Mutations in a minibinder modelled against a Rokubacteria STAS domain protein

The target was a STAS domain-containing protein from unclassified Candidatus Rokubacteria, with the sequence MPWTLEPGRDAVRLTLSEQVDVVEAADLHRVLTELVHDRRGVAIDMSACAAIDCTTLQLLLAFRHARASGGASTTVTVAPGPVADTLRRLGLQALIGARA

The 94-residue starting binder had the sequence MREEIEKKAKELEREVVEKDEYRAEIRLFKDEDGEVYVFEDIYDKDEDKPVLQNLFRSKDEDFAMFLAKGFLKFFEISDDPEDIVEFNKELFSR

All structures and outcomes below were computed, with effects scored on predicted interfaces, and none was confirmed by experiment.

The first design put glutamate in place of the binder's Lys73, a second-helix residue that lay against target His65. It was superior by the score and became the reference, the leading design on which the next mutations were made and judged. Glu73 kept the contact with His65, added a hydrogen bond to it and reached target Leu61. A carboxylate can accept a hydrogen bond from histidine, which probably suited this site better than the lysine amine.

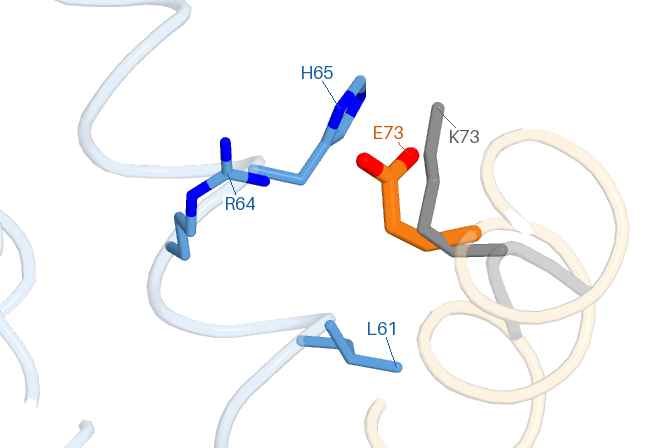
Glutamate in place of binder Lys73, with the old side chain in gray, the new one in orange and target Leu61, Arg64 and His65 in blue. Only one of the repeated predictions is pictured each time, with dashes for its possible hydrogen bonds; the description keeps to bonds found in a majority of the models.

The next design had aspartate in place of binder Phe74 and alanine in place of Asn88. Phe74 rested on target Leu57, Leu61, Leu90 and Leu92, while Asn88, in the third helix, grazed target Cys54. The modelled interface deteriorated sharply, and the binder could not be placed reliably. Burying a charge among leucines was the likelier cause, although the two mutations were not separated.

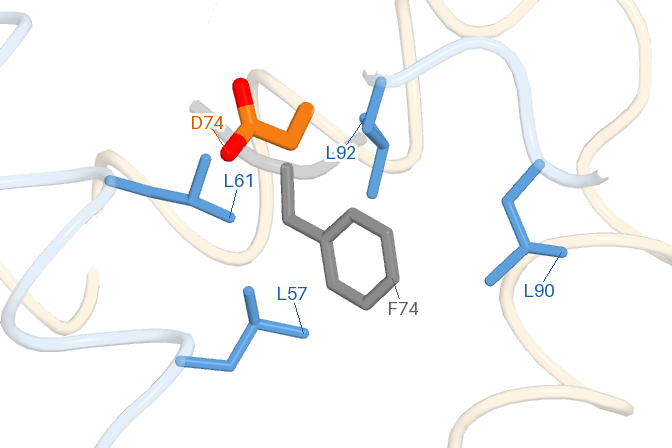
Aspartate in place of binder Phe74, with target Leu57, Leu61, Leu90 and Leu92.

Valine in place of binder Phe63 was then combined with phenylalanine in place of Leu67. In the second helix, Phe63 covered target Ala25, Ala26, His29 and Leu59, and Leu67 met target Thr55, Gln58 and Leu59. This design was far inferior by the score and gave no dependable complex. The short, branched valine may have left a gap, or the new ring may have crowded the neighbouring site.

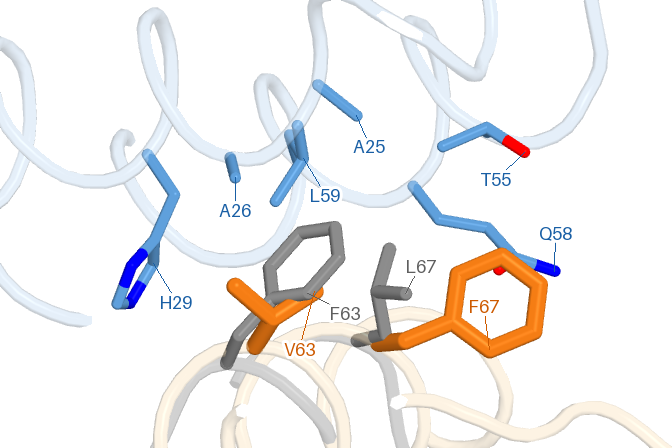
Valine and phenylalanine in place of binder Phe63 and Leu67, with target Ala25, Ala26, His29, Thr55, Gln58 and Leu59.

Tyrosine in place of Phe71 added a hydroxyl to a second-helix ring of the binder that leaned on target Gln58. The modelled interface deteriorated. Tyr71 still lay against Gln58, and binder Ser78 gained a hydrogen bond to the backbone of target Leu90, so the contacts did not account for the decline.

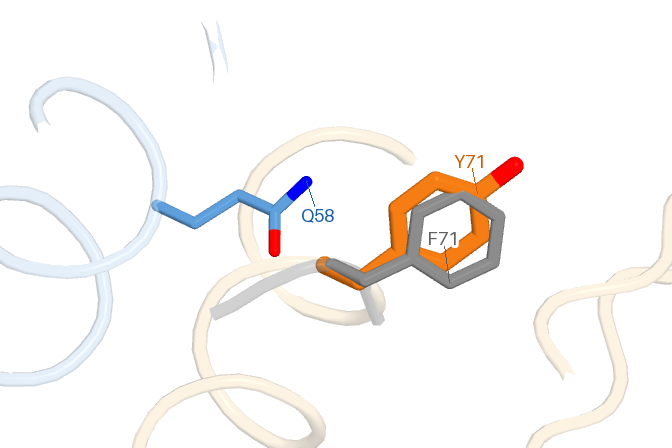
Tyrosine in place of binder Phe71, with target Gln58.

Leucine was introduced in place of binder Gly70, where the second helix passed close to target Gln58, Leu61 and Ala62 with only light contact. By the score, the design was much inferior, and its position on the target was uncertain. Having no side chain, glycine presumably let the two helices approach more closely than leucine could allow.

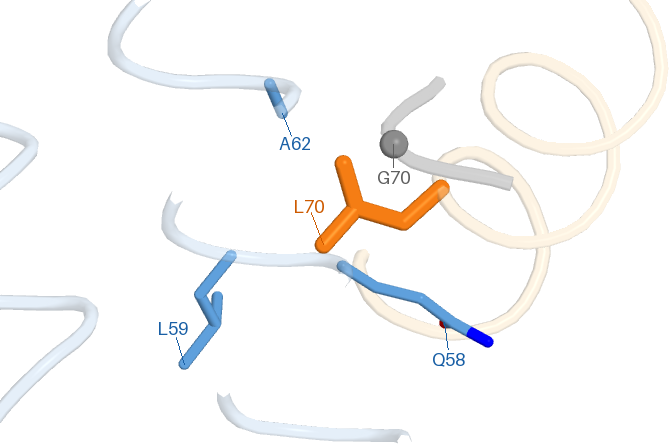
Leucine in place of binder Gly70, with target Gln58, Leu59 and Ala62.

Alanine in place of binder Phe74 removed the ring that sat on the target's four-leucine patch. The modelled interface was essentially unchanged, and the reference stood. Ala74 only brushed target Leu61 and Leu92, but binder Ile84 now met Leu92, and binder Ser78 and Asp79 formed hydrogen bonds to the target backbone at Leu90 and Gly91. These gains may have offset the missing ring. The tolerance of alanine also suggested that lost bulk alone did not explain the earlier result with aspartate.

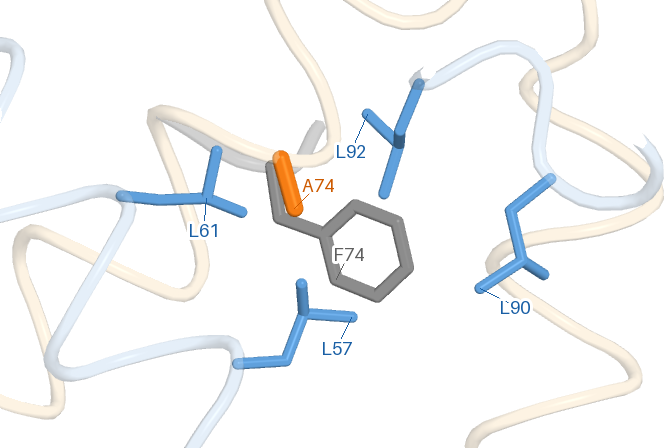
Alanine in place of binder Phe74, with target Leu57, Leu61, Leu90 and Leu92.

Another design carried isoleucine in place of binder Phe66 and valine in place of Ile77, both in the second helix. Phe66 contacted target His29, Leu59, Ala62 and Phe63, and Ile77 contacted target Leu92. A severe deterioration of the modelled interface followed, with no trustworthy placement of the binder. Both new side chains were smaller and branched near the backbone, which might have loosened the packing or the helix, but neither could be singled out.

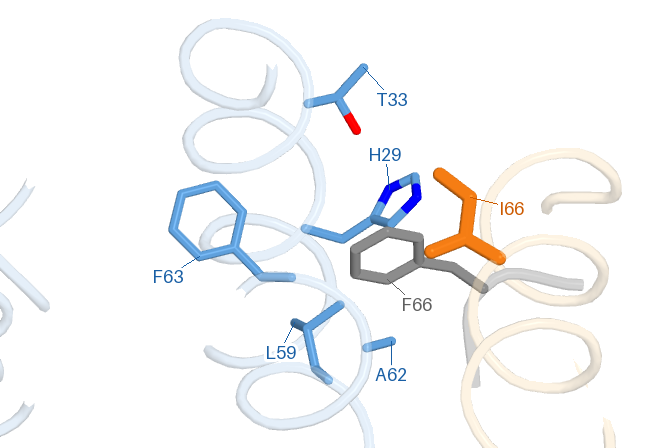
Isoleucine in place of binder Phe66, with target His29, Thr33, Leu59, Ala62 and Phe63.

Tryptophan in place of binder Phe66 enlarged the ring facing target His29, Leu59, Ala62 and Phe63. The modelled interface improved, and this design became the reference. Trp66 retained His29, Leu59 and Phe63 and extended to target Leu32, Thr33 and Val36. Nearby, binder Asp62 came to rest against His29 and formed a hydrogen bond with it. The indole appeared to fill a largely nonpolar hollow between two target helices more completely than the phenyl ring had.

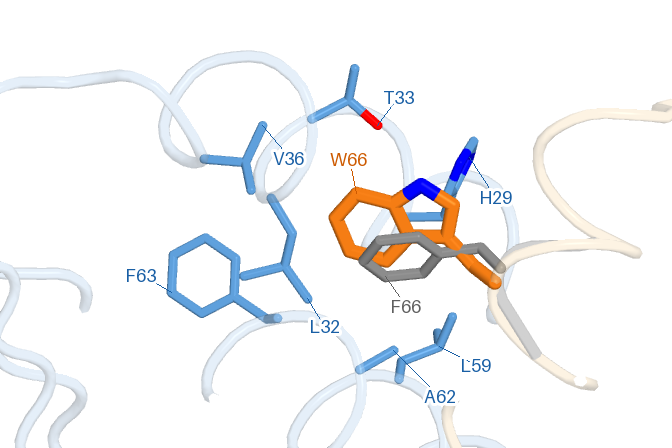
Tryptophan in place of binder Phe66, with target His29, Leu32, Thr33, Val36, Leu59, Ala62 and Phe63.

Leucine in place of binder Phe63 was paired with methionine in place of Ser78. The ring lay on target Ala25, Ala26, His29 and Leu59, and the loop serine skimmed target Leu90 and Leu92. The design was comparable by the score and was not carried forward. Leu63 reproduced all of the ring's contacts, and Met78 settled against Leu90, suggesting that an aliphatic side chain could serve at position 63.

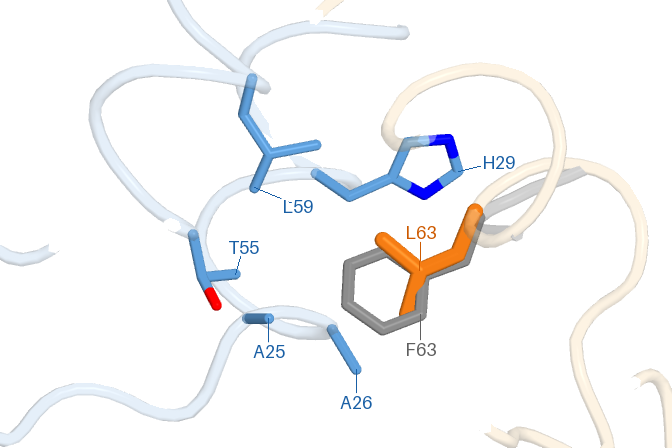
Leucine in place of binder Phe63, with target Ala25, Ala26, His29, Thr55 and Leu59.

A further design combined leucine in place of binder Gly70 with tyrosine in place of Phe74. The glycine lay just within reach of target Gln58, Leu61 and Ala62, and the phenylalanine occupied the leucine patch. The result was greatly inferior by the score, and the prediction did not settle on a credible arrangement. Leu70 alone had done the same to an earlier reference, so crowding there was a sufficient explanation, and the effect of Tyr74 remained unknown.

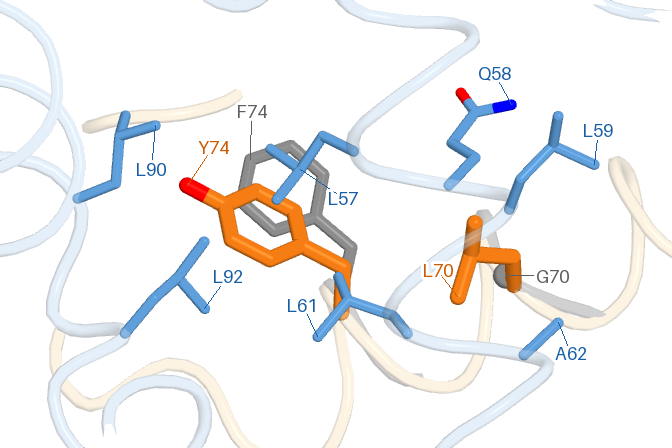
Leucine and tyrosine in place of binder Gly70 and Phe74, overlaid on the reference pose, with target Leu57, Gln58, Leu59, Leu61, Ala62, Leu90 and Leu92.

Asparagine in place of binder Asp80 removed a charge from a loop residue that had no persistent contact with the target. The modelled interface held level, and the reference was retained. Asn80 likewise stayed clear of the target, which probably explained the indifference. The hydrogen bond from binder Ser78 to the backbone of target Leu90 reappeared without evident benefit.

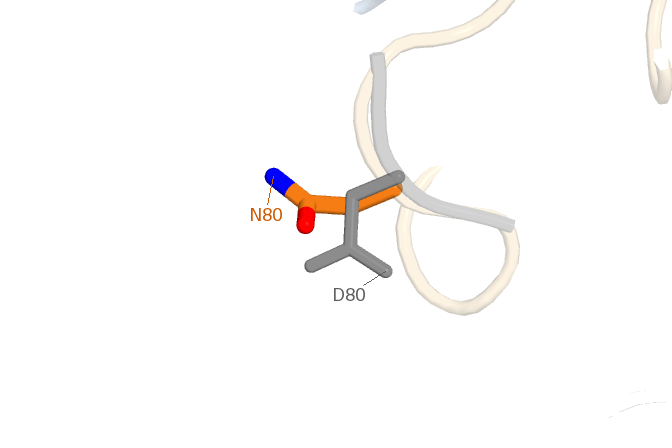
Asparagine in place of binder Asp80, with no target residue near enough to be drawn.

In the same binder loop, glutamate in place of Asp79 lengthened a side chain that had marginal contact with target Leu90 and Gly91. The score again showed little difference, and the mutation was not kept. Glu79 touched the same residues just as lightly, as might be expected for a conservative change at the rim.

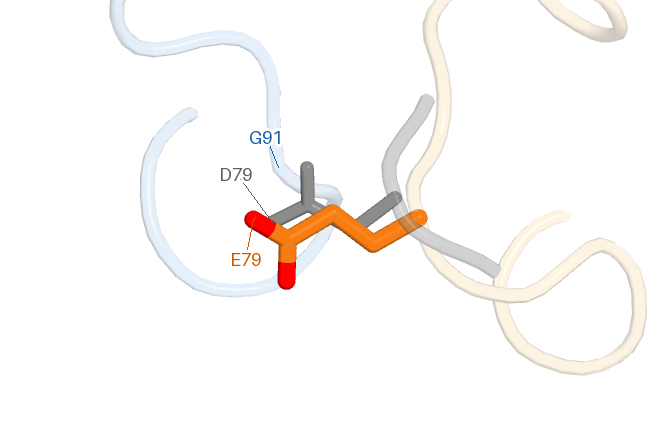
Glutamate in place of binder Asp79, with target Gly91.

Tyrosine in place of binder Trp66 was tested together with isoleucine in place of Leu91. The tryptophan filled the hollow running from target His29 and Val36 to Leu59 and Phe63, and Leu91, in the third helix, abutted target Cys54. The modelled interface deteriorated greatly. Tyr66 gave up the hollow and contacted only target Ala66, binder Asp62 lost its hold on His29, and Ile91 met target Asp53 instead of Cys54. A hydroxyl may have been hard to accommodate in the hollow, though the isoleucine could also have contributed.

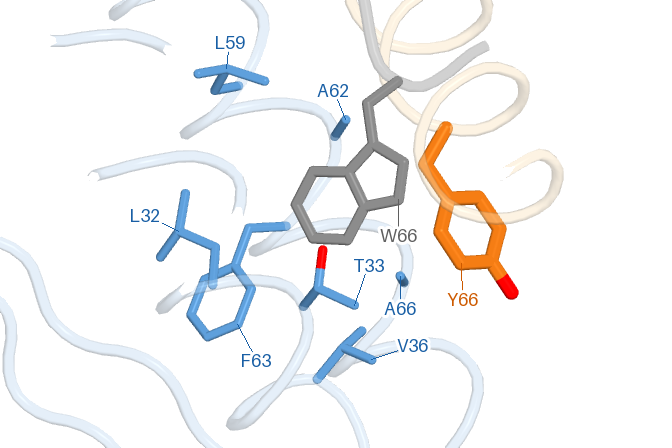
Tyrosine in place of binder Trp66, with target Leu32, Thr33, Val36, Leu59, Ala62, Phe63 and Ala66.

The following design had leucine in place of binder Phe71, which in this reference made only glancing contact with target Gln58. It proved far inferior by the score. Leu71 touched Gln58 just as faintly, but the hydrogen bond to Gln58 from Glu40, in the binder's third strand, disappeared. The phenyl ring may therefore have mattered mainly by holding its surroundings in position.

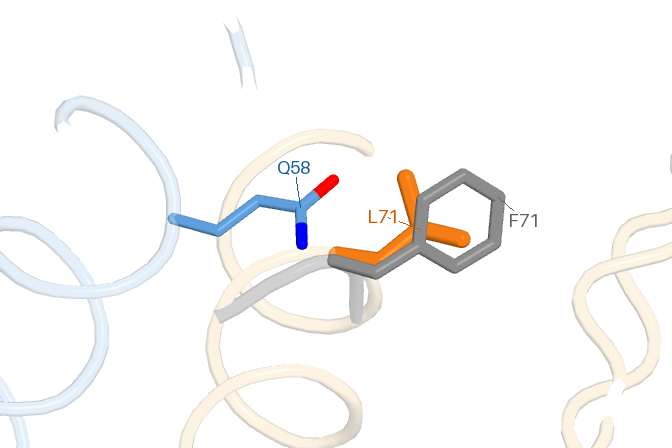
Leucine in place of binder Phe71, with target Gln58.

Serine in place of binder Trp66 put a small polar side chain where the indole had touched target His29, Leu32, Thr33, Val36, Leu59 and Phe63. The modelled interface deteriorated, though less than in the design containing Tyr66. Ser66 formed a hydrogen bond to His29, while the nonpolar packing and the contact of binder Asp62 with His29 were lost. The new bond apparently could not compensate for an empty hollow.

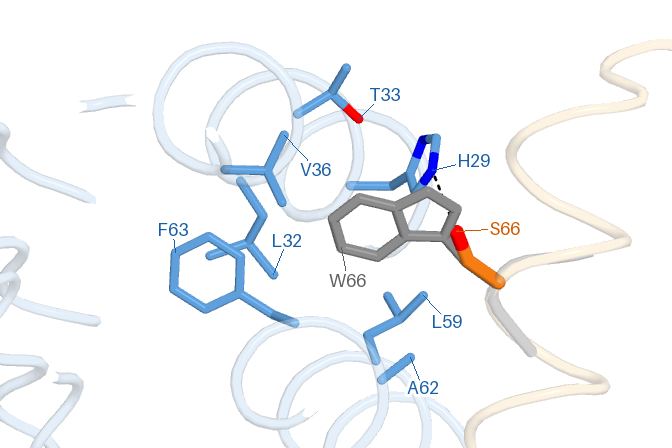
Serine in place of binder Trp66, with target His29, Leu32, Thr33, Val36, Leu59, Ala62 and Phe63.

Tyrosine in place of binder Phe71 was revisited, now with Trp66 present and the original ring only brushing target Gln58. The design was inferior by the score. Tyr71 pressed more closely on Gln58, so lost contact was not the explanation. Together with the leucine result, this pointed to a site sensitive to the exact shape of the side chain.

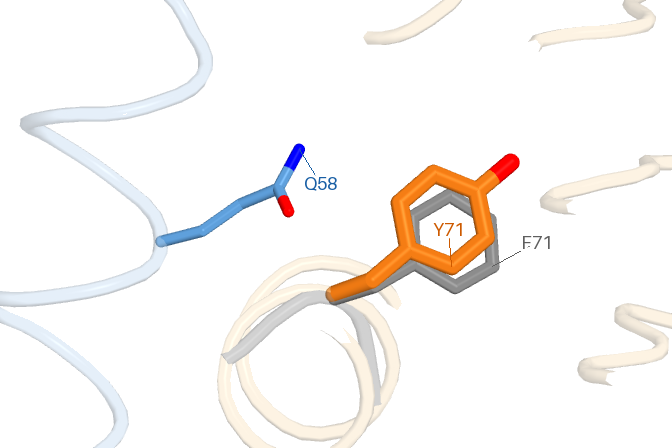
Tyrosine in place of binder Phe71 in the Trp66 background, with target Gln58.

Glutamine in place of binder Phe56 was combined with leucine in place of Ile77. Phe56, in the fourth strand, grazed target Thr55, and Ile77 rested on target Leu92. The modelled interface improved, and both mutations passed into the new reference. Gln56 lightly touched Thr55 and Gln58, and Leu77 kept the contact with Leu92, so the contacts revealed little. Glutamine may have suited its polar neighbours, and leucine generally favours a helix more than isoleucine does, but neither was tested alone.

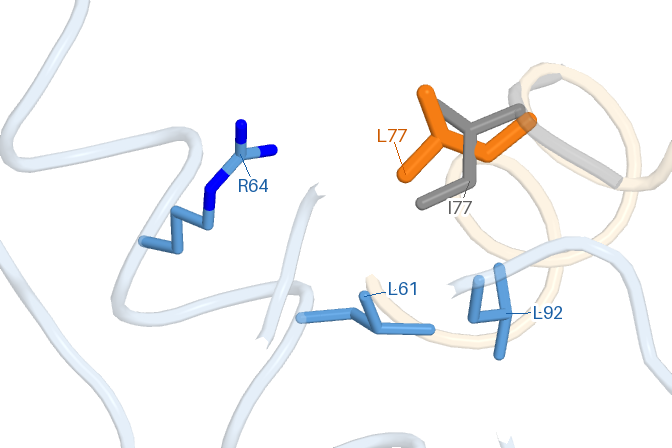
Leucine in place of binder Ile77, with target Leu61, Arg64 and Leu92.

Leucine in place of binder Phe63 was then examined by itself, at a site where the ring now contacted target Ala25, His29 and Leu59. The design was on a par with the reference by the score, and phenylalanine was retained. Leu63 met the same residues, supporting the inference that this site needed nonpolar cover but not necessarily a ring.

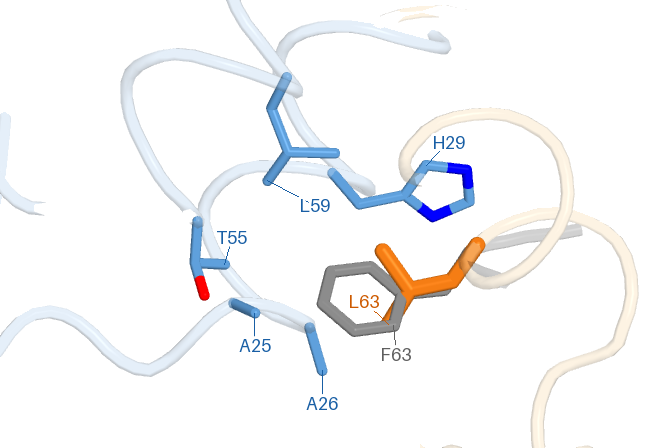
Leucine in place of binder Phe63, with target Ala25, Ala26, His29, Thr55 and Leu59.

The best design overall carried Gln56, Trp66, Glu73 and Leu77. It was far superior to the starting binder by the score, and its interface was predicted with confidence. Its sequence was MREEIEKKAKELEREVVEKDEYRAEIRLFKDEDGEVYVFEDIYDKDEDKPVLQNLQRSKDEDFAMWLAKGFLEFFELSDDPEDIVEFNKELFSR

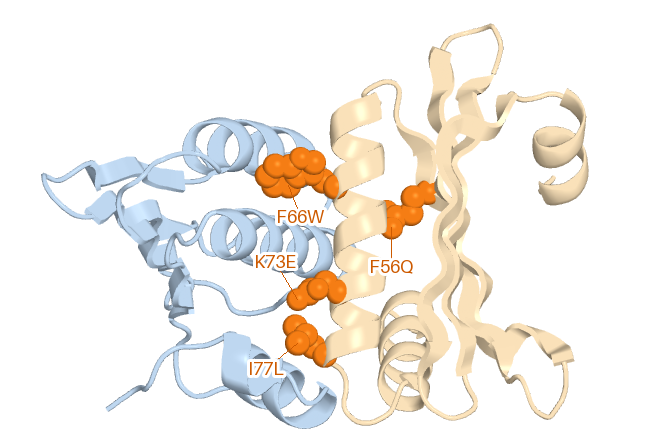
The final complex, with the target in pale blue, the binder in pale orange and the side chains that differ from the start as orange spheres.

Overall, the predictions favoured a binder whose second helix laid nonpolar side chains along the target. These were tryptophan at position 66 in the hollow beside target Leu32, Val36 and Phe63, phenylalanine or leucine at 63 over target Ala25 and Leu59, and leucine at 67 against target Thr55 and Leu59. Phe74 and Leu77 covered the target's leucine patch, although alanine was tolerated at 74, and Phe87 and Leu91 of the third helix lay against target Asp53 and Cys54.

Among polar contacts, the predictions favoured glutamate at binder position 73 opposite target His65. They also retained hydrogen bonds from binder Asp62 to target His29 and from binder Glu40 to target Gln58, and a salt bridge from binder Glu90 to target Arg89, none of which was tested directly. Glutamine at binder position 56 was favoured together with Leu77, and conservative changes at 79 and 80 mattered little. The models argued against bulk at Gly70, tyrosine or leucine in place of Phe71 and serine at 66. With less certainty, because they came with other mutations, they also disfavoured isoleucine or tyrosine at 66 and aspartate at 74.